# A helical minibinder against an AhpD-family protein

A lysine stands at one end of this binding site, on a helix that continues with a leucine and two alanines before turning polar and acidic. The target is the alkylhydroperoxidase AhpD family core domain-containing protein from Amycolatopsis xylanica, and the 65-residue minibinder met it with two helices.

Target sequence: MNKRIQLTPGTPGPYKAMLALSAEVHSYAENAGLGKLTVELVKLRASQMNGCAFCLDMHSHETLKLGEDPRRIFVLDGWRETELFSDEERAALALTEEITRIGETQSVSDAVYAEATSVLTEDQYRAVAWLAVVINSFNRLAVTSHKPLPRKA

Starting binder sequence: ESLSEAILKYLEVKKKEAIERGLPVAKVLKEYAEHYGKDAKYEMDEEDKKVYKKLLKSYDKEINQ

Structure prediction before any mutation:
């Protein structure tokens, strides 16, 4: 894979602003009572869909540190076909998938919106949506730049 | 400006906000430091990591007093 100009160590102003935004969104999610594993599933699912290896490596390690069952990571692409994910997690995953696909579909469907808001509180719904936007932004920077995997991931 | 300097500036803003709202300052700052550091840690150099770890330990000490 060809080396490219890097976007997250080479743009310190924008990068620092994104880190602060991410910290705000994660704090909002915590205060909304969104599960810590749910937060990581949102980031993993978006990263799978965007093919962001750097983000998959990072967030797989982070969620395992939180006590995640590796099996749930292994089957995440097929989450609809299993009973391993809670109602909160399934609502968050469905919403995340549609937010991630907006560039292709130009929509988030009324069906997914209705399901998300019937399962999640208003603040939890906000947290998932913001988190999906933030992780998609990080995914795009990493994929665009061919960001190398960290040593000793 | 280093990442450790950036996180300290960010946390100073959050400290002022926590004081104004009457929130438990050390607990709030630990929360934000962890969220910021989780995203930034793969870009931290060795000095950044030392500062970051020391920072988290200081918040733990205050929380557990």
């Amino acid at each position: 894979m060809n080396k490219r100009i890097q976007l997250t160590p080479g743009t310190p102003g924008p990068y620092k602003a994104m880190l602060a935004l991410s910290a705000e969104v994660h704090s909002y999610a915590e205060n909304a009572g969104l599960g810590k594993l749910t937060v990581e599933l949102v980031k993993l699912r978006a990263s799978q869909m965007n093919g962001c290896a750097f983000c998959l490596d990072m967030h797989s390690h982070e969620t395992l540190k939180l006590g995640e069952d590796p099996r749930r990571i292994f089957v995440l692409d097929g989450w609809r076909e299993t009973e391993l994910f809670s109602d909160e997690e399934r609502a968050a995953l469905a919403l995340t998938e549609e937010i991630t696909r907006i560039g292709e579909t130009q929509s988030v469907s009324d069906a997914v919106y209705a399901e998300a808001t019937s399962v999640l509180t208003e603040d939890q719904y906000r947290a998932v949506a913001w988190l999906a936007v933030v992780i998609n932004s990080f995914n795009r920077l990493a994929v665009t730049s061919h960001k190398p995997l960290p040593r000793k991931a | 400006e280093s990442l450790s300097e950036a996180i300290l500036k960010y946390l100073e803003v959050k400290k002022k906000e926590a004081i104004e709202r009457g929130l438990p300052v050390a607990k709030v700052l630990k929360e934000y430091a962890e969220h910021y550091g989780k995203d930034a840690k793969y870009e931290m150099d060795e000095e950044d990591k030392k500062v970051y770890k020391k920072l988290l330990k200081s918040y733990d000490k205050e929380i557990n007093q």

Every structure here was predicted, and every verdict on binding was computed rather than measured.

That lysine, target Lys16, met the binder's N-terminus and first helix. The binder's second helix lay across target Leu19, Ala20 and Ala23 and reached a patch formed by Phe54, Met58 and Pro150. Each variant was made from, and compared with, the best design so far, called the baseline. All changes were to the binder.

## The N-terminal edge and Lys16

The first variant, Ala6→Glu, replaced a small side chain that rested against target Lys16. It came out behind in the prediction. Glu6 formed a salt bridge with the lysine, but binder Glu1 lost its own, and binder Glu43 lost a hydrogen bond to target Thr8. The two N-terminal glutamates may have competed for one partner.

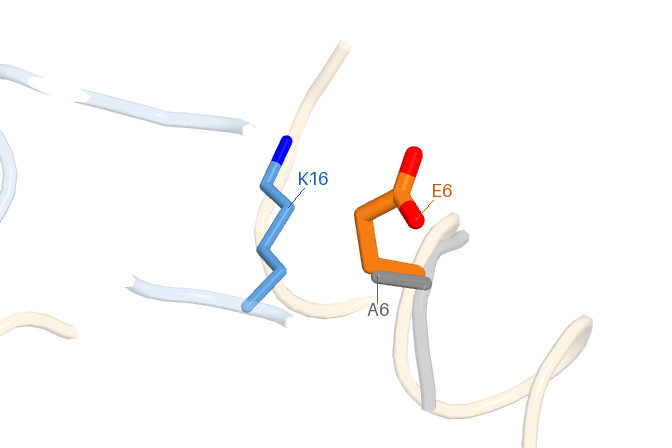
Ala6→Glu beside target Lys16, with the old side chain in gray, the new one in orange and the target in blue. Throughout, dashed lines are the polar contacts of just the one model drawn; a bond that most other predictions lack is treated as absent in the text.

Glu1→Asp shortened a residue that held target Lys16 through packing, a salt bridge and a backbone hydrogen bond. The score was essentially unmoved, and Glu1 stayed. Aspartate kept only the backbone bond, which suggests that the salt bridge itself was dispensable.

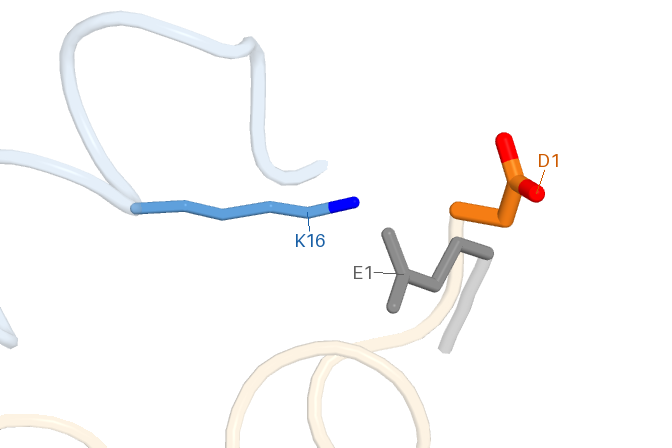
Glu1→Asp next to target Lys16.

## Across the helical face

Glu31→Phe + Asp39→Asn removed two acids from the second helix, the first lying against target Glu30 and the second hydrogen-bonded to target Ser22. By the model, this variant was far less likely to bind. It could not be placed reliably on the target, so there were no contacts to explain the drop or to single out either change.

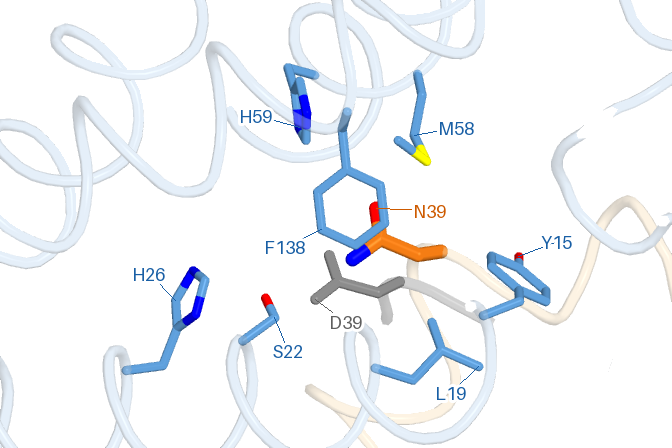
Asp39→Asn among target Leu19, Ser22, His26, Met58 and Phe138.

Two tyrosines were replaced in Tyr10→Ile + Tyr42→His. Tyr10 had covered target Ala20 and Ala23 and hydrogen-bonded to Glu24, while Tyr42 had lain on Phe54, Met58 and Pro150. The pair was far inferior by the score. Ile10 reached only Ala20, His42 let go of Met58, and several other contacts shifted. Reduced coverage of nonpolar surface is a plausible cause, though this variant alone could not say at which site.

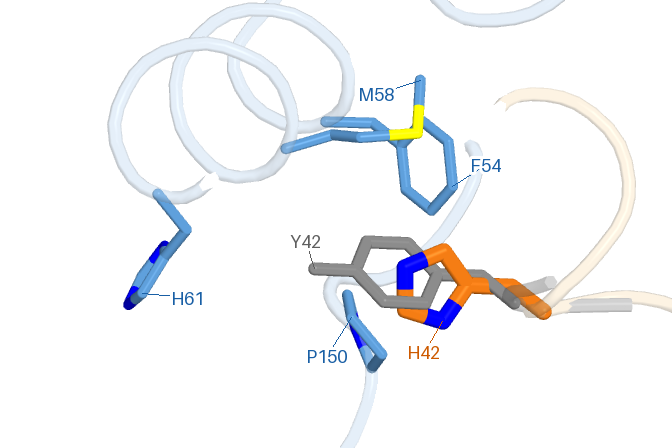
Tyr42→His against target Phe54, Met58, His61 and Pro150.

Glu43→Tyr replaced an acid that hydrogen-bonded to target Thr8, touched Tyr15 and paired with Lys147. The change was predicted to impair binding. The ring touched all three and Phe54 too, but made neither polar interaction, and binder Tyr42 came off target Pro150. Extra packing apparently did not repay the loss of the carboxylate.

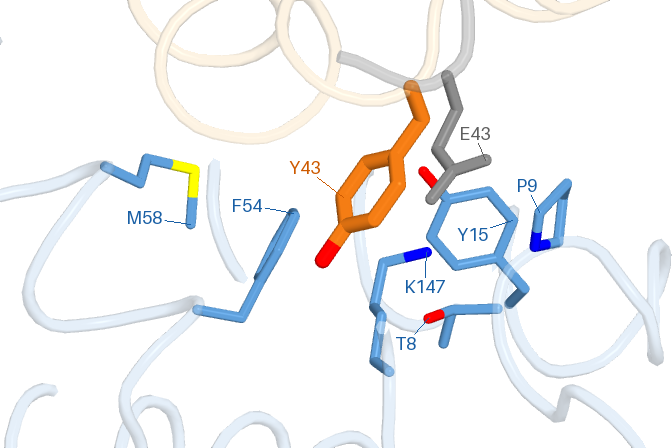
Glu43→Tyr with target Thr8, Tyr15, Phe54 and Lys147.

## Charges around the rim

Glu1→Lys reversed the charge of the residue paired with target Lys16. This variant fell far behind in the prediction. Like aspartate, lysine kept only the backbone hydrogen bond, so the difference between them probably lay in putting a positive charge near Lys16. Binder Glu43 also lost its bond to target Thr8.

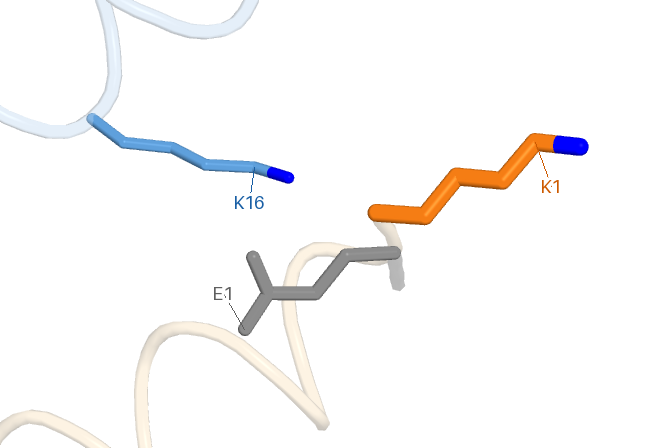
Glu1→Lys next to target Lys16.

Glu31→Gln neutralized the acid that lay against target Glu30. It was predicted to improve binding and became the baseline. Gln31 leaned on target Ser27 and Glu30 and hydrogen-bonded to Glu30 and Asn31, although binder Tyr32 gave up its bond to Ser27. An amide of nearly the same size can donate hydrogen bonds, and it likely turned a repulsion into an attraction.

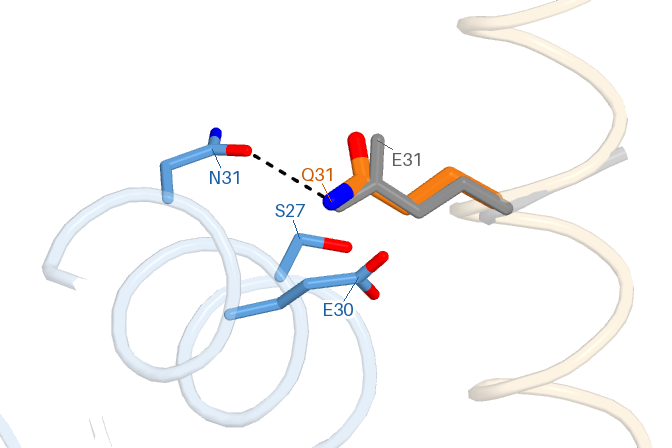
Glu31→Gln facing target Ser27, Glu30 and Asn31.

In Glu34→Lys + Asp39→Glu, the first position had no steady target contact and the second only its hydrogen bond to Ser22. The variant was superior by the score, and both changes joined Gln31 in the baseline. Glu39 kept the bond and added packing against target Leu19, Ser22 and Phe138, whereas Lys34 merely came near the like charge of target Lys36. The longer reach of Glu39 is an appealing explanation, but neither change was tested alone.

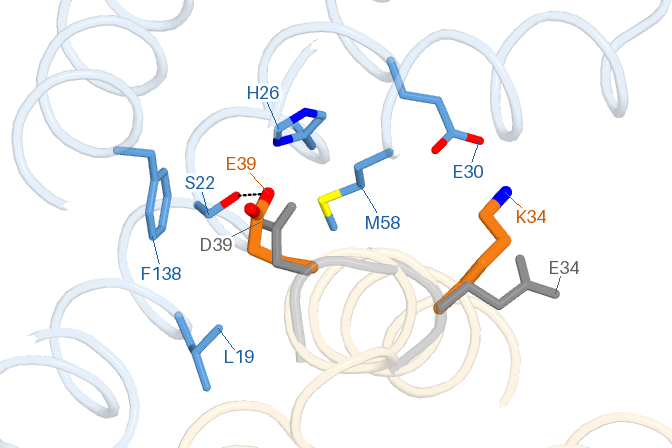
Glu34→Lys + Asp39→Glu with target Leu19, Ser22, Glu30 and Phe138.

## The nonpolar patches and their borders

Glu1→Asp + Tyr36→Arg shortened the partner of target Lys16 again and replaced a ring lying over target Leu19, Ala20 and Ala23. The model judged binding far less likely and found no dependable arrangement for the complex. Since Asp1 alone had been tolerated on an earlier baseline, suspicion falls on Arg36, which would bring a charge onto nonpolar surface.

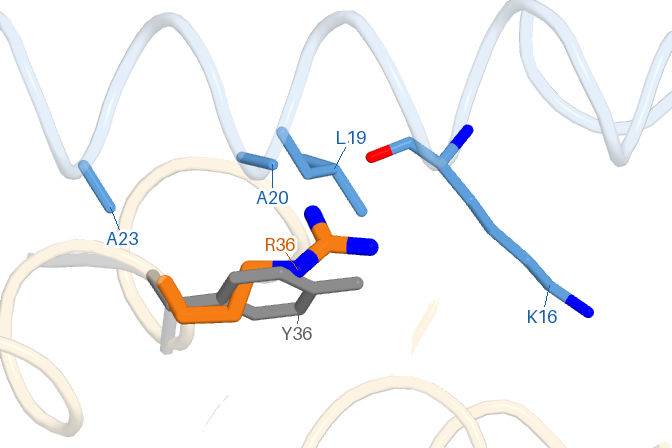
Tyr36→Arg, laid onto the earlier design's pose, near target Lys16, Leu19, Ala20 and Ala23.

Tyr42→Arg exchanged the ring on target Phe54, Met58 and Pro150 for a long cation. It finished about level with the baseline and was not kept. Arginine preserved all three contacts and added a salt bridge to target Asp57. Its aliphatic stem probably stood in for the ring, while the ion pair may have gained little over hydration.

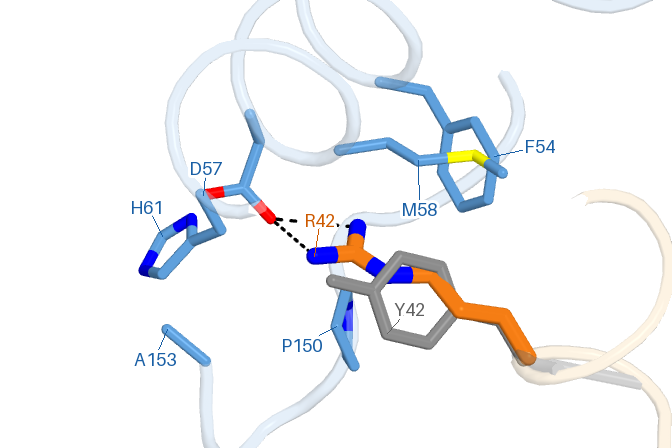
Tyr42→Arg beside target Phe54, Asp57, Met58 and Pro150.

Ala6→Val added two methyl groups to the side chain touching target Lys16. Predicted binding was severely impaired. Valine still touched the lysine, but binder Glu1 lost its salt bridge, and binder Tyr10 lost its contact with target Ala23 and its hydrogen bond to Glu24. A branched residue, bulkier and less suited to a helix, may have disturbed the seating of the first helix.

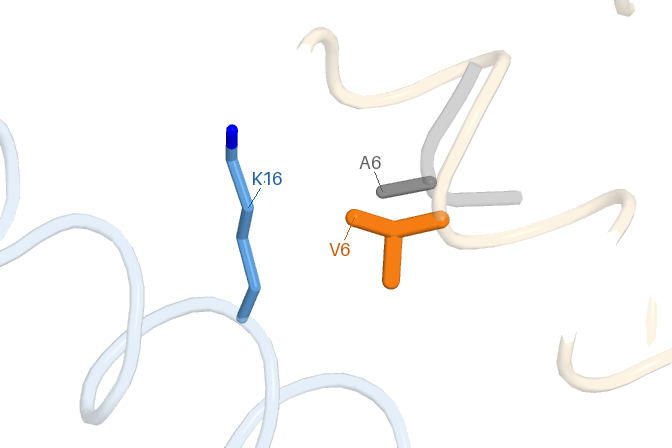
Ala6→Val against target Lys16.

Glu43→Phe replaced the acid that, in this baseline, touched target Pro9 and Tyr15 and paired with Lys147. The result was far inferior by the score. Phe43 lay against Tyr15, Phe54 and Lys147 with no salt bridge, and binder Glu39 lost its hold on target Ser22. Together with the tyrosine variant, this suggests that charge pairing mattered more here than aromatic surface.

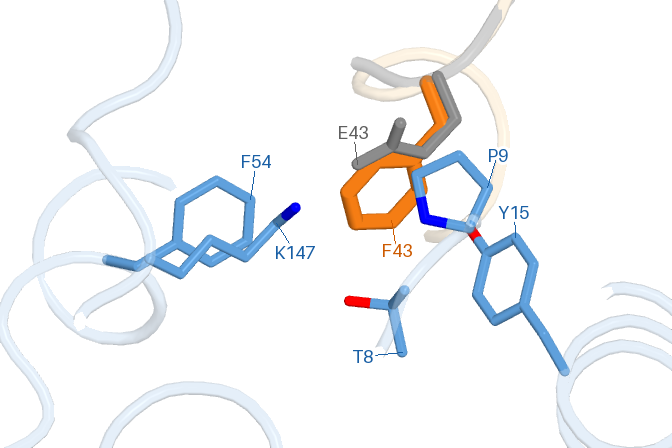
Glu43→Phe among target Pro9, Tyr15, Phe54 and Lys147.

## Along the binder's second helix

Gln31→His + Tyr36→Lys altered both the hydrogen-bonding partner of target Glu30 and Asn31 and the ring over Leu19, Ala20 and Ala23. It came out far behind, and the prediction gave no trustworthy placement. Both variants with a cation at position 36 had now behaved this way, consistent with a need for nonpolar cover there, though His31 may have contributed.

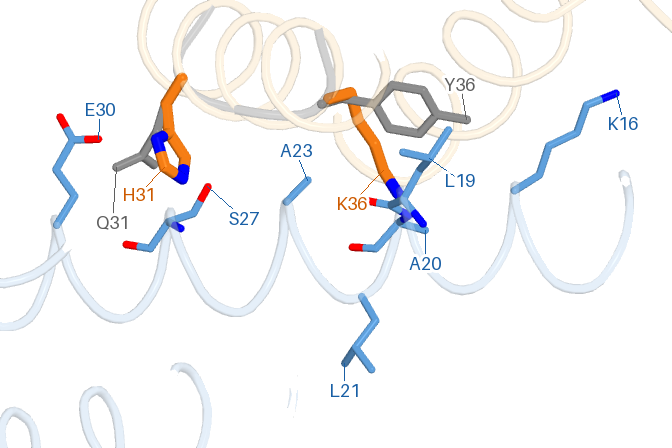
Gln31→His + Tyr36→Lys, laid onto the earlier design's pose, with target Leu19, Ala20, Ala23, Ser27 and Glu30.

Glu39→Met + Lys41→Arg changed the residue bonded to target Ser22 and the lysine paired with target Glu62. By the model, the variant was less likely to bind. Met39 found nonpolar company in target Leu19, Met58 and Phe138 but left Ser22. Arg41 lost the salt bridge while remaining near the positive target Lys65. Either missing polar interaction could account for the decline.

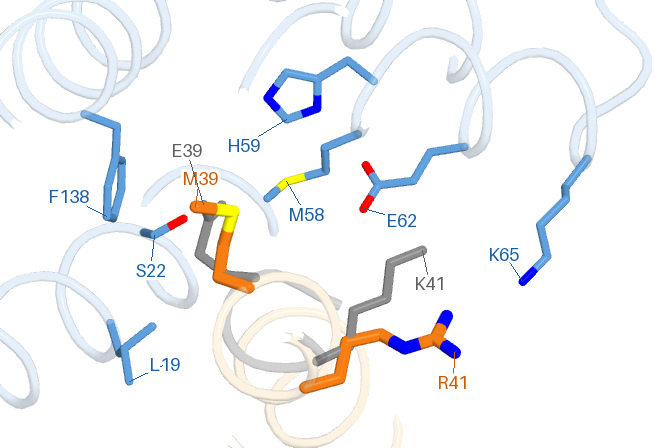
Glu39→Met + Lys41→Arg with target Leu19, Ser22, Met58, Glu62, Lys65 and Phe138.

Next came Tyr32→Arg + Ala40→Asn. The tyrosine had spanned target Ala23, Glu24 and Ser27, and the alanine had sat against Leu19. The pair was predicted to impair binding greatly. Arg32 gained a salt bridge to Glu24 but left Ala23, and Asn40 stayed on Leu19. Binder Leu3, Ala6 and Tyr10 each lost a target contact, so one or both changes may have pushed the first helix away.

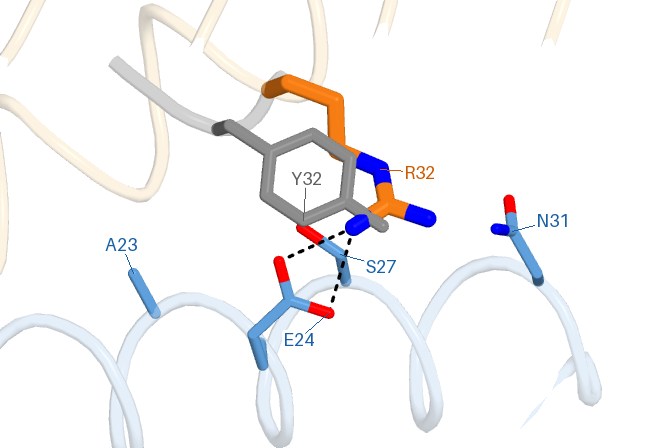
Tyr32→Arg over target Ala23, Glu24, Ser27 and Asn31.

Tyr42→Val put a much smaller residue in place of the ring on target Phe54, Met58 and Pro150. The score hardly differed, and the baseline retained tyrosine. Valine reached only Phe54, implying that full coverage of this patch was unnecessary. In hindsight, that points toward Ile10 in the earlier Tyr10→Ile + Tyr42→His variant, although histidine was never tried alone.

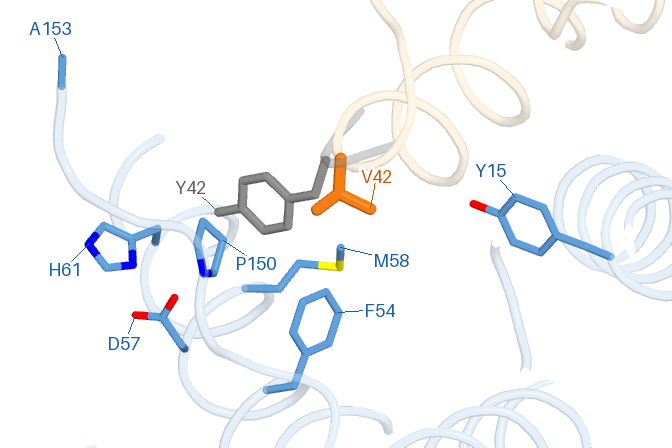
Tyr42→Val near target Phe54, Met58 and Pro150.

## The first helix and the N-terminus

Leu3→Tyr enlarged a side chain that leaned on target Lys16. This variant was inferior by the score. The ring reached Tyr15 and Leu19 as well, but binder Glu1 lost its salt bridge and binder Glu39 its packing against Leu19 and Ser22. The new contacts seem to have come at the expense of existing ones.

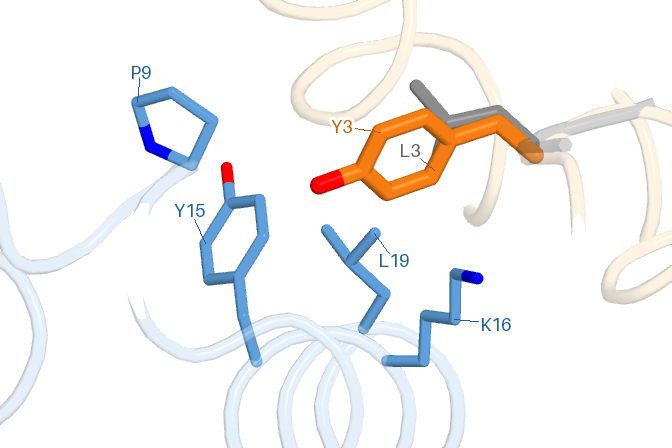
Leu3→Tyr among target Pro9, Tyr15, Lys16 and Leu19.

Ala6→Lys placed a long, positive side chain where a methyl group had met target Lys16. Binding became far less likely, by the model, which settled on no reliable complex. Charge repulsion is plausible, but acidic, branched and basic replacements had all fallen behind alanine, making limited room the simplest shared explanation.

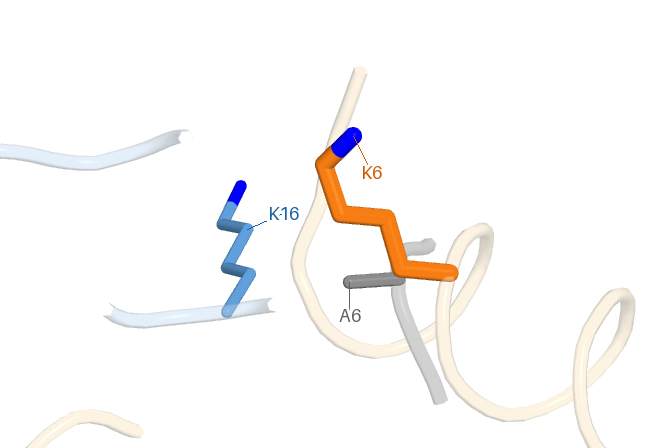
Ala6→Lys with target Lys16.

Glu1→Trp + Tyr10→Gln replaced the acid paired with target Lys16 and the ring that covered Ala20 and Ala23 and bonded to Glu24. It came out behind in the prediction. Trp1 only rested against the lysine, Gln10 touched only Ala20, and binder Glu17 came near the like charge of target Glu24. Both positions lost polar interactions, and either could have been responsible.

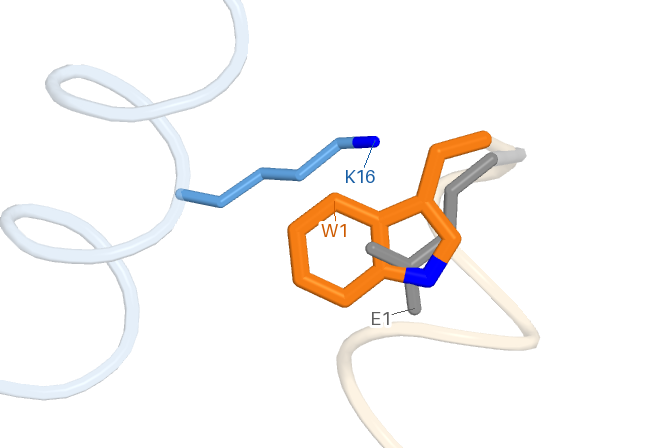
Glu1→Trp beside target Lys16.

## The interface as a whole

The best design carried Glu31→Gln + Glu34→Lys + Asp39→Glu. It was far superior to the start by the score, and its interface was predicted with confidence.

Final binder sequence: ESLSEAILKYLEVKKKEAIERGLPVAKVLKQYAKHYGKEAKYEMDEEDKKVYKKLLKSYDKEINQ

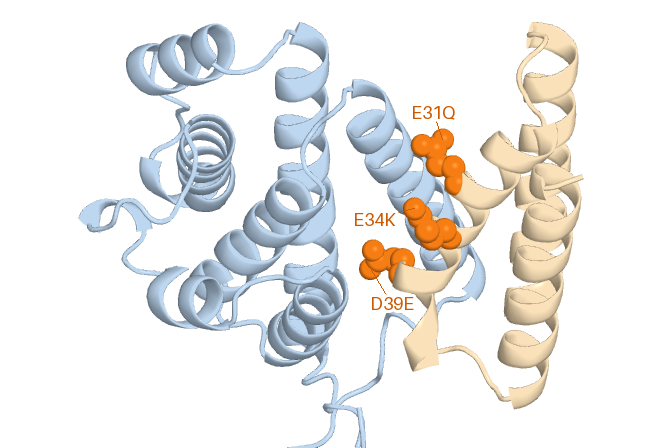
The final complex, with the target in pale blue, the binder in pale orange and the side chains that differ from the start as orange spheres.

For this target, the predictions favor an aromatic center, with binder Tyr10, Tyr32 and Tyr36 covering the low, nonpolar surface of target Leu19, Ala20 and Ala23. Every variant that replaced one of these rings fell behind, although each also carried a second change. Near target Lys16, they favor a small alanine at position 6, leucine over tyrosine at position 3, and an acid of either length at position 1.

Around that center, they favor matched polar partners: a neutral amide at binder position 31 for target Glu30 and Asn31, and glutamate at 43 for target Lys147. Paired changes also lend support to glutamate at 39, reaching target Ser22 and Phe138, and lysine at 41 for target Glu62. Position 42 was permissive, accepting arginine or valine. The predictions argue against positive charge beside target Lys16 or over the nonpolar center, added bulk at position 6, and aromatic rings in place of Glu43.